# Reviewing an antibody interface on ribosomal protein bL17

The binder covers a largely helical face of bL17, a protein of the bacterial large ribosomal subunit. This surface mixes exposed hydrophobic side chains with charged ones around a short loop. All structures here are computed, and each change in binding reflects a model's assessment of the interface, not a measurement.

Target sequence: MRHKVKRKKLNMQRDHRKALLRNLATSIILFENVKTTSAKAKQVRPIVERLITKAKTKDTVTAIRQIERVVFDDKAGKKLIEVLKDRYKDRPGGYTRIIKLGHRAGDAAEMVQIQLV

Starting antibody Fv: VH: DVQLQESGPSLVKPSQTLSLTCSVTGDFLPAFFWSWIRKFPGNRLEYMGYVYVNGNAEYNPSLKSRISITRDTSKNQYYLDLNSVTTEDTATYYCANGSLSYWGQGTLVTVSA VL: DIVLTQSPATLSVTPGNSVSLSCRASQSVKMFFHWYQQKSHESPRLLIKYSSFLMSGIPSRFSGSGSGTDFTLSINSVETEDFGMYFCQQSYSDPYTFGGGTKLEIK

Backbone model:
Amino acid sequence: MRHKVKRKKLNMQRDHRKALLRNLATSIILFENVKTTSAKAKQVRPIVERLITKAKTKDTVTAIRQIERVVFDDKAGKKLIEVLKDRYKDRPGGYTRIIKLGHRAGDAAEMVQIQLV
Amino acid sequence: DVQLQESGPSLVKPSQTLSLTCSVTGDFLPAFFWSWIRKFPGNRLEYMGYVYVNGNAEYNPSLKSRISITRDTSKNQYYLDLNSVTTEDTATYYCANGSLSYWGQGTLVTVSA
Amino acid sequence: DIVLTQSPATLSVTPGNSVSLSCRASQSVKMFFHWYQQKSHESPRLLIKYSSFLMSGIPSRFSGSGSGTDFTLSINSVETEDFGMYFCQQSYSDPYTFGGGTKLEIK
Repeated sequence: MRHKVKRKKLNMQRDHRKALLRNLATSIILFENVKTTSAKAKQVRPIVERLITKAKTKDTVTAIRQIERVVFDDKAGKKLIEVLKDRYKDRPGGYTRIIKLGHRAGDAAEMVQIQLV
Repeated sequence: DVQLQESGPSLVKPSQTLSLTCSVTGDFLPAFFWSWIRKFPGNRLEYMGYVYVNGNAEYNPSLKSRISITRDTSKNQYYLDLNSVTTEDTATYYCANGSLSYWGQGTLVTVSA
Repeated sequence: DIVLTQSPATLSVTPGNSVSLSCRASQSVKMFFHWYQQKSHESPRLLIKYSSFLMSGIPSRFSGSGSGTDFTLSINSVETEDFGMYFCQQSYSDPYTFGGGTKLEIK
């Protein structure tokens, strides 16, 4: 057992949180409508917006390389390149909408629905 | 990392339903759809279909009348049912994540009388 | 379905030599094309994503190239651990399809 077990655990927690946001971004691209907490929606929104911007503005190879660094699922990456790029061709930004859903029972976390427009 | 494990019978009689389970474990489960692939004798691979974590599934048209892929997200388990099997369904069956970057170890299923 | 045709079916090589494996798609798959290795009694292992993106943990002697319909996997200085089956796969169109495989064997 190494004397740095505590720091390794903290690094794993940060990596896990990054993976949760990447999962959420991937879900929003694939399903276009996802329920989550308000805090997570605000954190993931710029990630999703940047993914769509990369798909719109980069050549295909560069876009795939940069998108793959974020999304976990090949179908999400392909959807960005083959579908969403064209859908938002004439829209300069604002590809997502957040709709308040009220508070979750138990812990009272504010829940929202984040959507592609 | 993610680990996948197939389980189910190794021998199935013709006309029966082949049923397999994929159990998924790991530090984090990043995949959004889960796939079934089979490898026939002679090294031919066939993509059978997939299921999203939301329950929507898509199937190889060659199998669509006989195949069902389902899931139980609370157990992180994914299921393959292949109806009305024949000896031509003898193969090694694999589950995998959506990008096919994580594969189970495979399970040989023999269909014989 | 998009048909992937791998050639050659079998490739015999002396360790230390370099080889190239070919895969041709029946229609363009753009860059949605991947390479796998499968050794005896093992599951397929993803080597290269999107034609040329080497997966983490894969030795740098492996490389991939091509787009559209013609794709190549290259192995510089083949090592004994490299022998086995190699499959190409496309993810452009459903259903995903695989090539028939190339067996890399010791000469």

Numbering runs sequentially along each chain. Binder residues are labelled heavy or light, and all others belong to the target.

At the start, heavy CDR-H1 and CDR-H2 cover Leu30, Phe31 and the loop residues Phe72 and Asp73. The light chain spans Val61, Ile64 and the charges of Asp74, Lys75, Lys78 and Glu82. Each trial mutates the reference, the best design so far.

## Trial 1: heavy Ser99 to Ala, light Phe32 to Pro, light Tyr92 to Phe

Predicted affinity falls sharply, and the model cannot place the binder reliably. In the reference, light Phe32 in CDR-L1 lies against Lys78, which also hydrogen-bonds to the light Tyr92 backbone. Proline removes the aromatic ring and may distort the loop, though the other mutations could contribute.

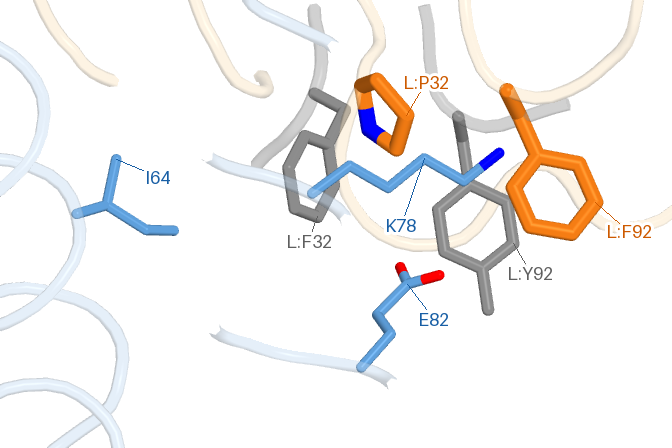
Light Phe32 to Pro and Tyr92 to Phe near target Ile64, Lys78 and Glu82, with old side chains gray, new ones orange and target residues blue. Only one of the repeated predictions is pictured each time, with dashes for its possible hydrogen bonds; the text follows the consensus of the predictions, so the two can differ.

## Trial 2: heavy Asp27 to Gln, heavy Phe28 to Asn, light Phe32 to Asp

The result is a large fall in predicted affinity, with no dependable pose. Polar groups replace the rings that met His16 (heavy Phe28) and Lys78 (light Phe32). The light-chain aspartate may also be repelled by nearby Glu82.

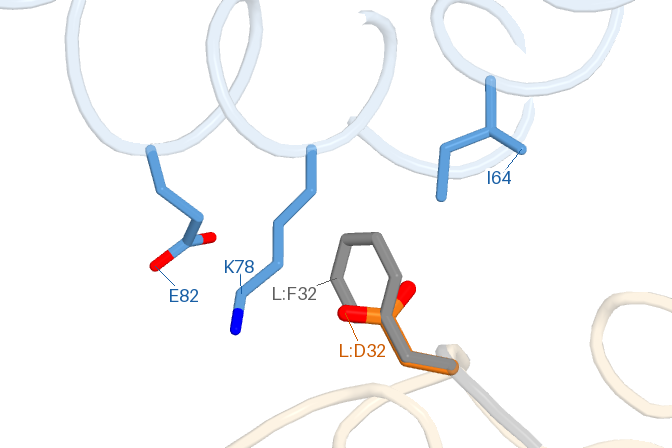
Light Phe32 to Asp, overlaid on the earlier pose, with target Ile64, Lys78 and Glu82.

## Trial 3: heavy Asn54 to Val, light Lys49 to Tyr, light Tyr96 to Lys

Predicted affinity falls steeply, leaving the pose uncertain. Tyrosine cannot reproduce the salt bridge from framework residue light Lys49 to Asp74. Light Tyr96 hydrogen-bonded to Lys75, so lysine there plausibly brings like charges together.

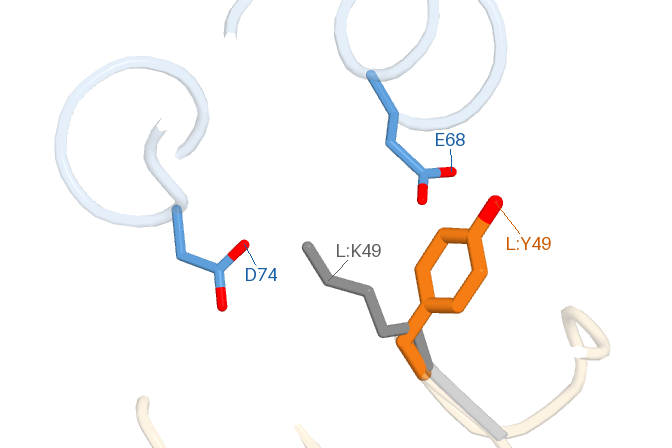
Light Lys49 to Tyr, overlaid on the earlier pose, with target Glu68 and Asp74.

## Trial 4: heavy Ala31 to Phe, heavy Phe33 to Leu, light Phe32 to Tyr

Predicted affinity rises, and this variant becomes the reference. Light Tyr32 keeps the ring against Lys78 and adds a hydrogen bond to Glu82, an appealing explanation that the trial does not isolate. Heavy Leu33 preserves contact with Asp73 and Lys75, while heavy Phe31 finds no consistent partner.

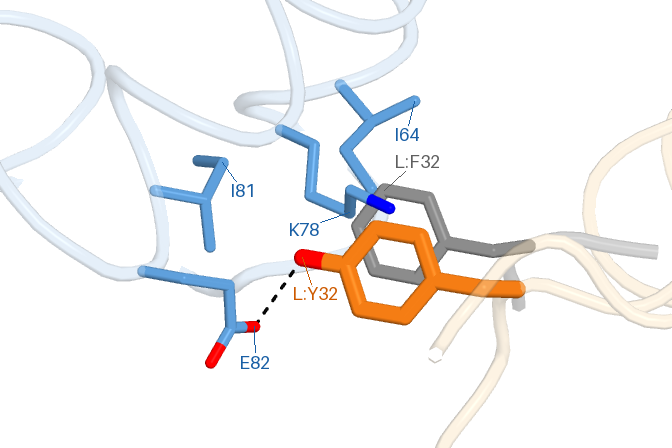
Light Phe32 to Tyr with target Ile64, Lys78, Ile81 and Glu82.

## Trial 5: heavy Phe28 to Tyr, heavy Phe32 to Thr, light Tyr50 to Met, light Asp94 to Tyr

A large fall in predicted affinity follows. Heavy Thr32 hydrogen-bonds to Asp73 but gives up the ring's contact with Leu30 and Phe31. Light Met50 loses Glu68, and light Tyr94 forfeits the Lys75 salt bridge. These losses apparently outweigh the new contact of heavy Tyr28 with Ala19 and Leu20.

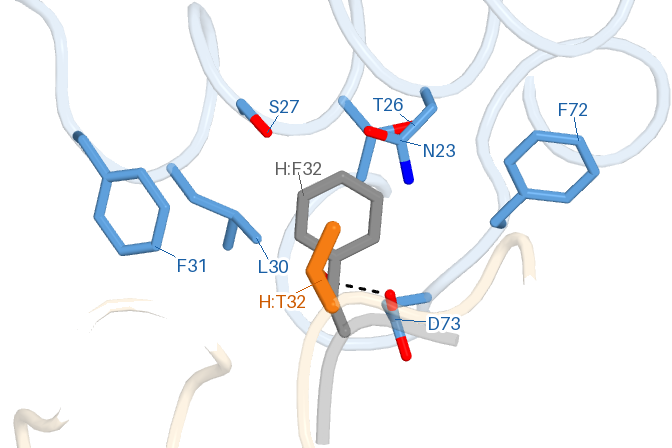
Heavy Phe32 to Thr with target Thr26, Leu30, Phe31 and Asp73.

## Trial 6: light Phe53 to Gly, light Ser91 to Asn, light Ser93 to Asp

Here predicted affinity falls. Light Phe53 in CDR-L2 covered Val61, Ile64 and Arg65, and glycine leaves that largely hydrophobic patch behind, the likeliest cost. Light Asn91 retains the backbone bond to Lys78, and light Asp93 makes no lasting contact.

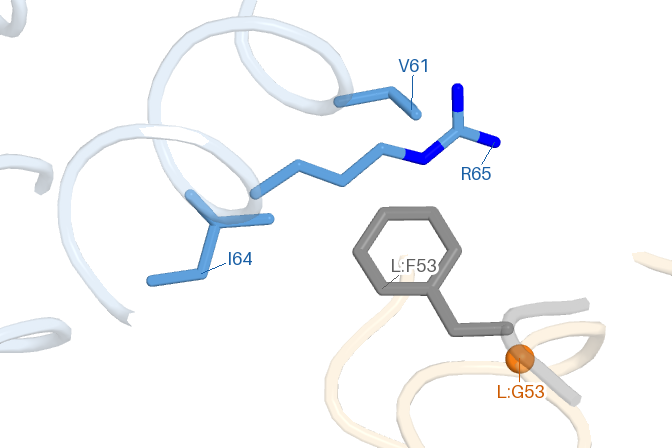
Light Phe53 to Gly with target Val61, Ile64 and Arg65.

## Trial 7: heavy Pro30 to Glu, heavy Ser99 to Asn, light Met31 to Phe

Predicted affinity is essentially unchanged, so the reference stays. Heavy Glu30 gains a salt bridge to Arg22, heavy Asn99 bonds to the Phe72 backbone, and light Phe31 keeps Thr60 and Ile64. The new polar contacts may only repay the cost of shedding water.

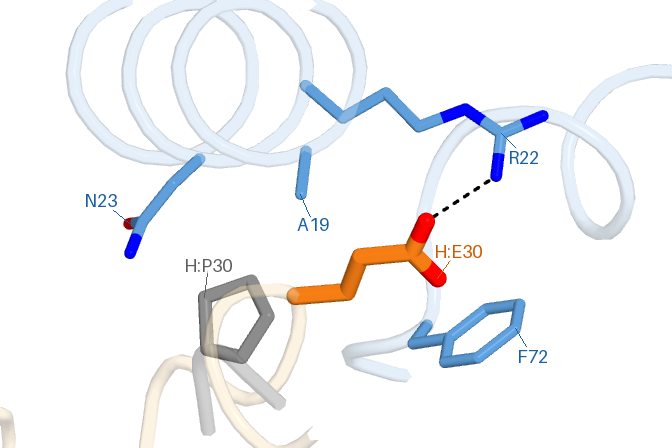
Heavy Pro30 to Glu with target Ala19, Arg22, Asn23 and Phe72.

## Trial 8: light Tyr50 to Asp, light Ser91 to Gly, light Ser93 to Lys

This combination lowers predicted affinity. Light Tyr50 rested against Ile64 and Glu68, whereas aspartate loses that contact and probably repels Glu68. Light Gly91 still bonds to Lys78, since a backbone interaction needs no side chain.

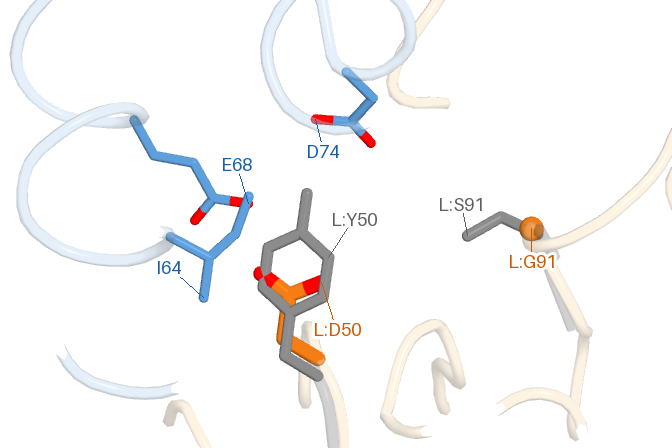
Light Tyr50 to Asp and Ser91 to Gly with target Ile64, Glu68 and Asp74.

## Trial 9: heavy Leu33 to Ala, light Tyr32 to Asp, light Lys49 to Arg

Predicted affinity falls sharply, and no trustworthy pose emerges. Aspartate again replaces the light-chain ring beside Lys78 and Glu82, while heavy Ala33 offers little surface to Asp73 and Lys75. Light Arg49 conserves the charge that paired with Glu68 and Asp74, but cannot be judged separately.

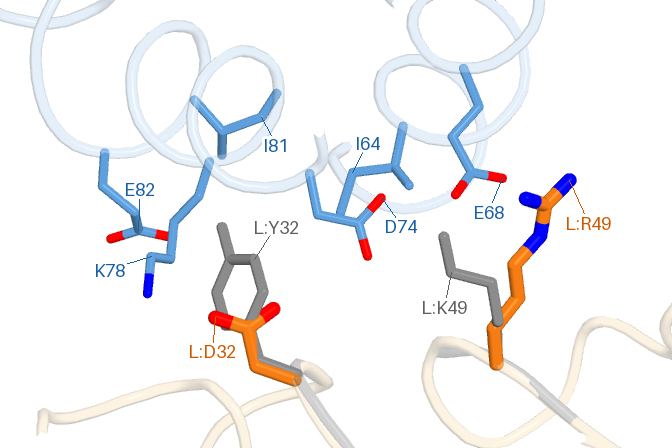
Light Lys49 to Arg and Tyr32 to Asp, overlaid on the earlier pose, with target Glu68, Asp74, Lys78 and Glu82.

## Trial 10: heavy Phe32 to Gly, heavy Tyr52 to His, light Tyr96 to Met

The fall in predicted affinity is large. Heavy Gly32 trades broad helix coverage for a backbone bond to Asn23. Heavy His52 bonds to Ser27 but leaves Leu30, and light Met96 loses the Lys75 hydrogen bond. Uncovering Leu30 while weakening the hold on Lys75 may explain the result.

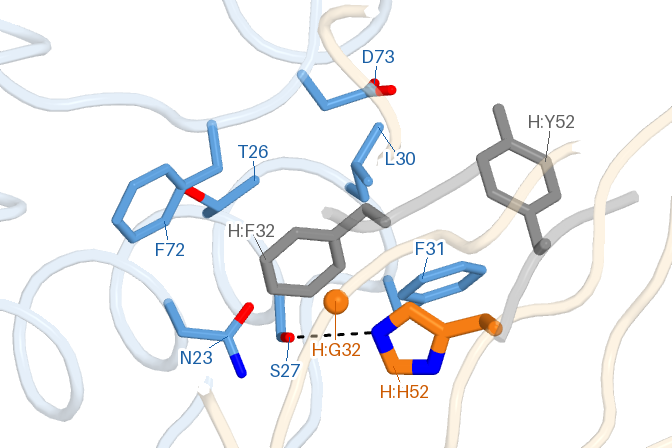
Heavy Phe32 to Gly and Tyr52 to His with target Asn23, Ser27, Leu30 and Phe31.

## Trial 11: light Lys30 to Leu, light Tyr92 to Val, light Asp94 to Asn

Predicted affinity falls a long way. Neutralizing light Lys30 and light Asp94 removes their salt bridges to Glu82 and Lys75, and light Tyr32 loses its Glu82 hydrogen bond. Light Val92 keeps the backbone bond to Lys78. Heavy Glu58 now pairs with Lys75, apparently without making up the difference.

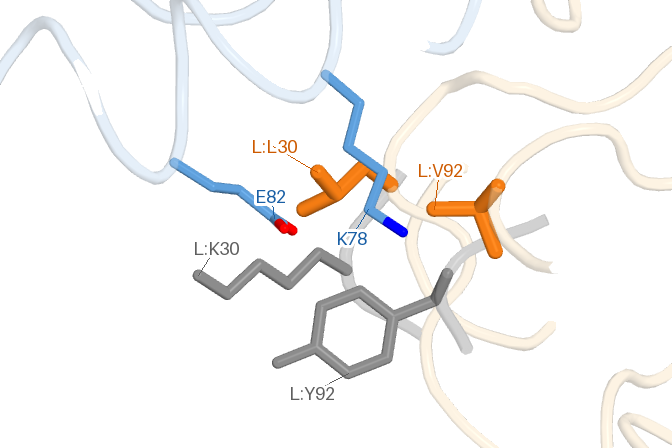
Light Tyr92 to Val and Lys30 to Leu with target Lys78 and Glu82.

## Trial 12: heavy Leu33 to Lys, light Tyr32 to Asn, light Tyr50 to Lys

Predicted affinity falls heavily, and the binder docks differently. Heavy Lys33 leaves Asp73 and Lys75 to pair with Glu68, light Lys50 moves from Ile64 and Glu68 to Phe72, and light Asn32 loses Lys78 and Glu82. The replaced side chains probably helped hold the original orientation.

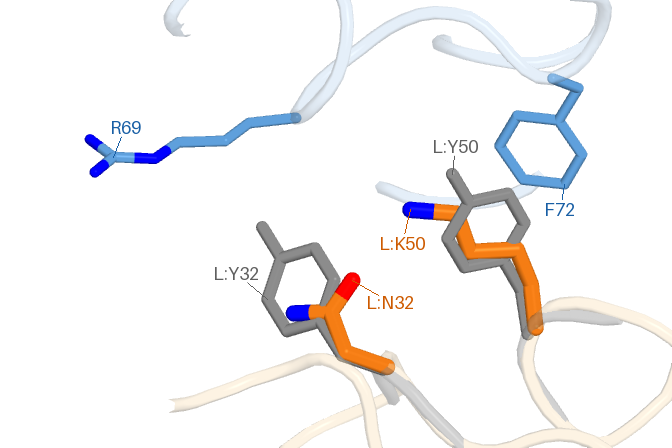
Light Tyr50 to Lys and Tyr32 to Asn with target Arg69 and Phe72, the earlier binder overlaid on the variant's pose.

## Trial 13: heavy Phe32 to Tyr, heavy Ser99 to Arg, light Tyr92 to Leu

Predicted affinity holds level, and the reference stands. Heavy Tyr32 loses the phenylalanine's contacts. However, heavy Arg99 in CDR-H3 reaches much further than serine, forming a salt bridge with Asp74 and bonding to the Glu68 and Val71 backbones. The effects may cancel. Light Leu92 retains the backbone bond to Lys78.

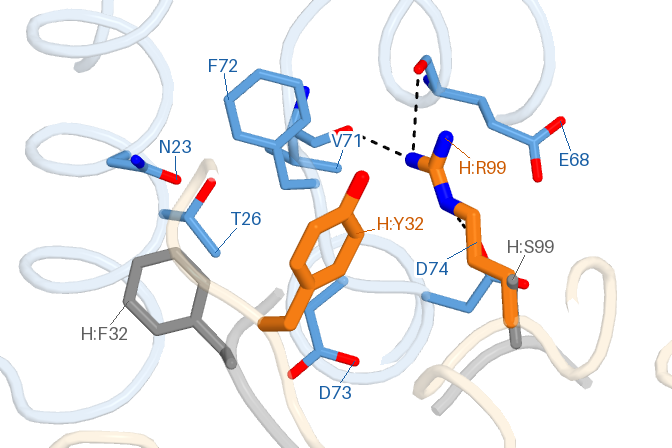
Heavy Phe32 to Tyr and Ser99 to Arg with target Thr26, Glu68, Val71 and Asp74.

## Trial 14: heavy Ser99 to Asn, light Met31 to Phe, light Phe53 to Met

There is little change in predicted affinity, and nothing is carried forward. Light Met53 keeps Arg65 but releases Val61 and Ile64, while light Phe31 still covers Thr60 and Ile64. New hydrogen bonds, from heavy Asn99 to the Asp74 backbone and light Tyr50 to Glu68, may compensate.

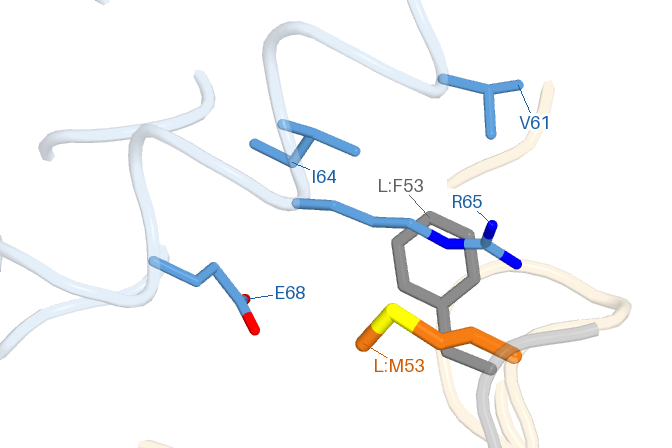
Light Phe53 to Met with target Val61, Ile64, Arg65 and Glu68.

## Trial 15: heavy Phe32 to Leu, heavy Tyr50 to Trp, light Met31 to Ile, light Ser91 to Trp

Predicted affinity rises, making this the reference. Heavy Leu32 keeps Thr26, Ser27, Leu30 and Phe31 and adds a backbone bond to Asp73. Nearby, heavy Phe28 reaches Ala19 and Phe72, suggesting that leucine lets CDR-H1 settle closer. Heavy Trp50 stays against Lys75, light Ile31 keeps Ile64, and light Trp91 adds contact with Asp74 and Lys78. No single mutation can be credited.

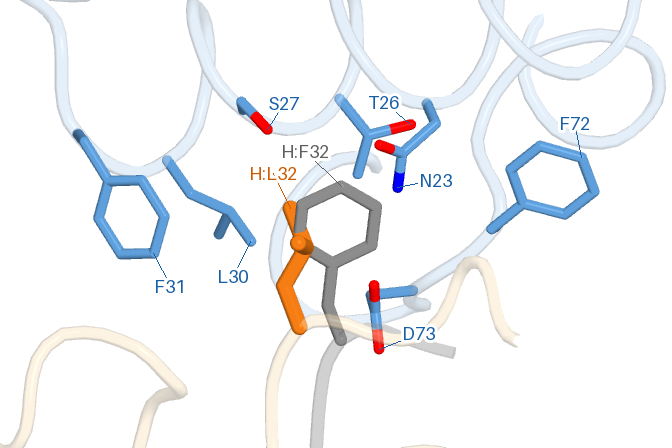
Heavy Phe32 to Leu with target Thr26, Ser27, Leu30, Phe31 and Asp73.

## Trial 16: heavy Tyr52 to Asp, light Ser52 to Leu, light Trp91 to Ser

A rise in predicted affinity makes this variant the reference. Light Leu52 reaches Val61, a hydrophobic match where serine had no partner. Heavy Asp52 still touches Phe31, and heavy Leu33 gains a backbone bond to Asp73. Restoring light Ser91 preserves the bond to Lys78, so the tryptophan's extra contacts appear dispensable.

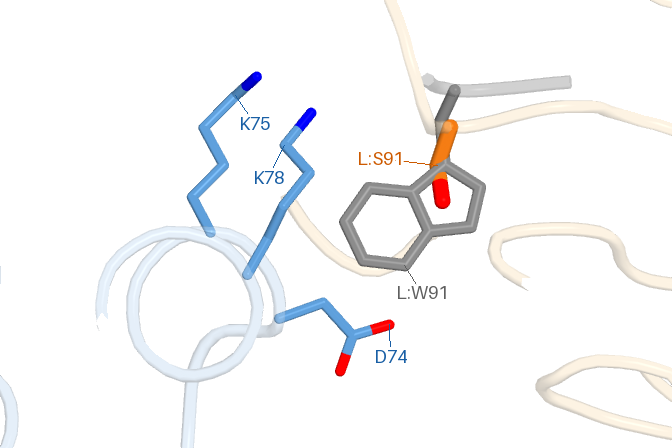
Light Trp91 to Ser with target Asp74, Lys75 and Lys78.

## Trial 17: heavy Pro30 to Glu, heavy Phe31 to Ala, heavy Leu33 to Phe

Predicted affinity falls markedly. Heavy Ala31 loses the Phe72 contact that its ring had by now acquired, and heavy Glu30 lacks proline's backbone bond to Asn23. Heavy Phe33 reaches Leu30 and Phe31, but the backbone bonds from heavy 32 and 33 to Asp73 disappear. Heavy Glu30 was tolerated in trial 7, so the combination probably unseats this loop.

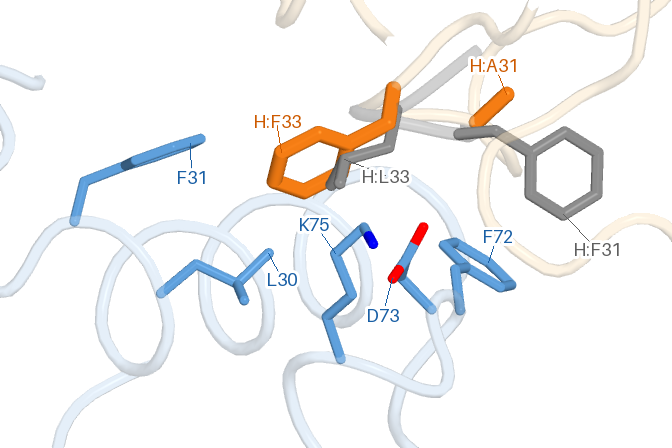
Heavy Leu33 to Phe and Phe31 to Ala with target Leu30, Phe31, Phe72 and Asp73.

## Trial 18: heavy Phe28 to Tyr, heavy Leu32 to Arg, heavy Asp52 to Asn, light Phe53 to Met

The outcome is a steep fall in predicted affinity. Heavy Tyr28 loses Ala19, Leu20 and Phe72. Heavy Arg32 bonds to Asn23 but abandons Leu30, and the backbone bonds to Asp73 vanish. Heavy Asn52 only grazes Phe31, and light Met53 keeps just Arg65. Since that methionine was tolerated earlier, disruption of CDR-H1 is the likelier cause.

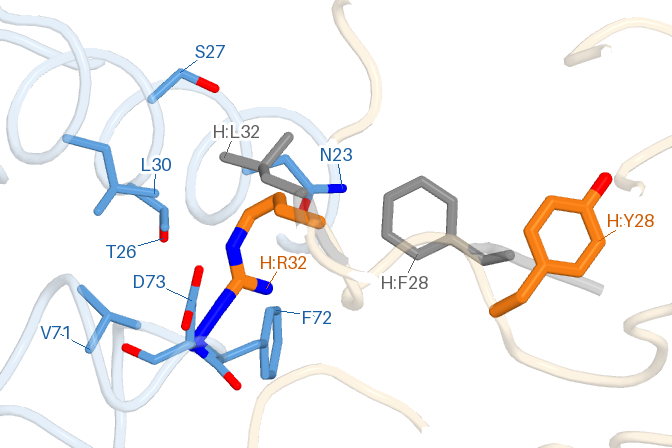
Heavy Leu32 to Arg and Phe28 to Tyr with target Asn23, Leu30, Phe72 and Asp73.

## The resulting design

The design from trial 16 is the best overall, with a confidently modelled interface and predicted affinity far above the start. It carries heavy Phe31, Leu32, Leu33, Trp50 and Asp52, together with light Ile31, Tyr32 and Leu52.

Final sequences: VH: DVQLQESGPSLVKPSQTLSLTCSVTGDFLPFLLWSWIRKFPGNRLEYMGWVDVNGNAEYNPSLKSRISITRDTSKNQYYLDLNSVTTEDTATYYCANGSLSYWGQGTLVTVSA VL: DIVLTQSPATLSVTPGNSVSLSCRASQSVKIYFHWYQQKSHESPRLLIKYSLFLMSGIPSRFSGSGSGTDFTLSINSVETEDFGMYFCQQSYSDPYTFGGGTKLEIK

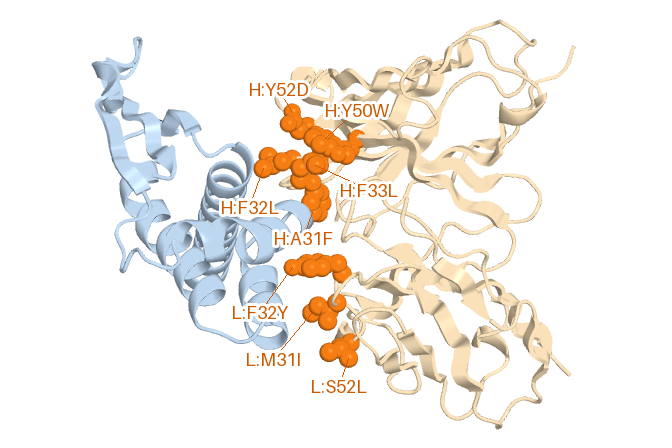
The final complex, with the target pale blue, the binder pale orange and side chains that differ from the start as orange spheres.

## What the target wants

The predictions favor hydrophobic cover on both sides of the target's loop. On one side, heavy Phe28, Pro30 and Phe31 gather around Phe72, while heavy Leu32 meets Leu30 and, with heavy Leu33, bonds to Asp73 through the backbone. On the other, light Ile31, Tyr50, Leu52 and Phe53 cover the patch around Val61 and Ile64.

They also favor matched charges: light Lys49 for Glu68 and Asp74, light Lys30 for Glu82, and light Asp94 for Lys75, supported by light Tyr96 and heavy Trp50. Light 32 suits an aromatic ring against Lys78, preferably tyrosine to reach Glu82. Light 91 and 92 bond through their backbones and appear more flexible in side-chain choice.

The predictions disfavor acids facing Glu68 or Glu82, loss of the established salt bridges, and glycine, threonine or arginine at heavy 32. Extra polar contacts at heavy 99 bring no net gain in the combinations tried. Because every trial changes several residues, these preferences remain inferences.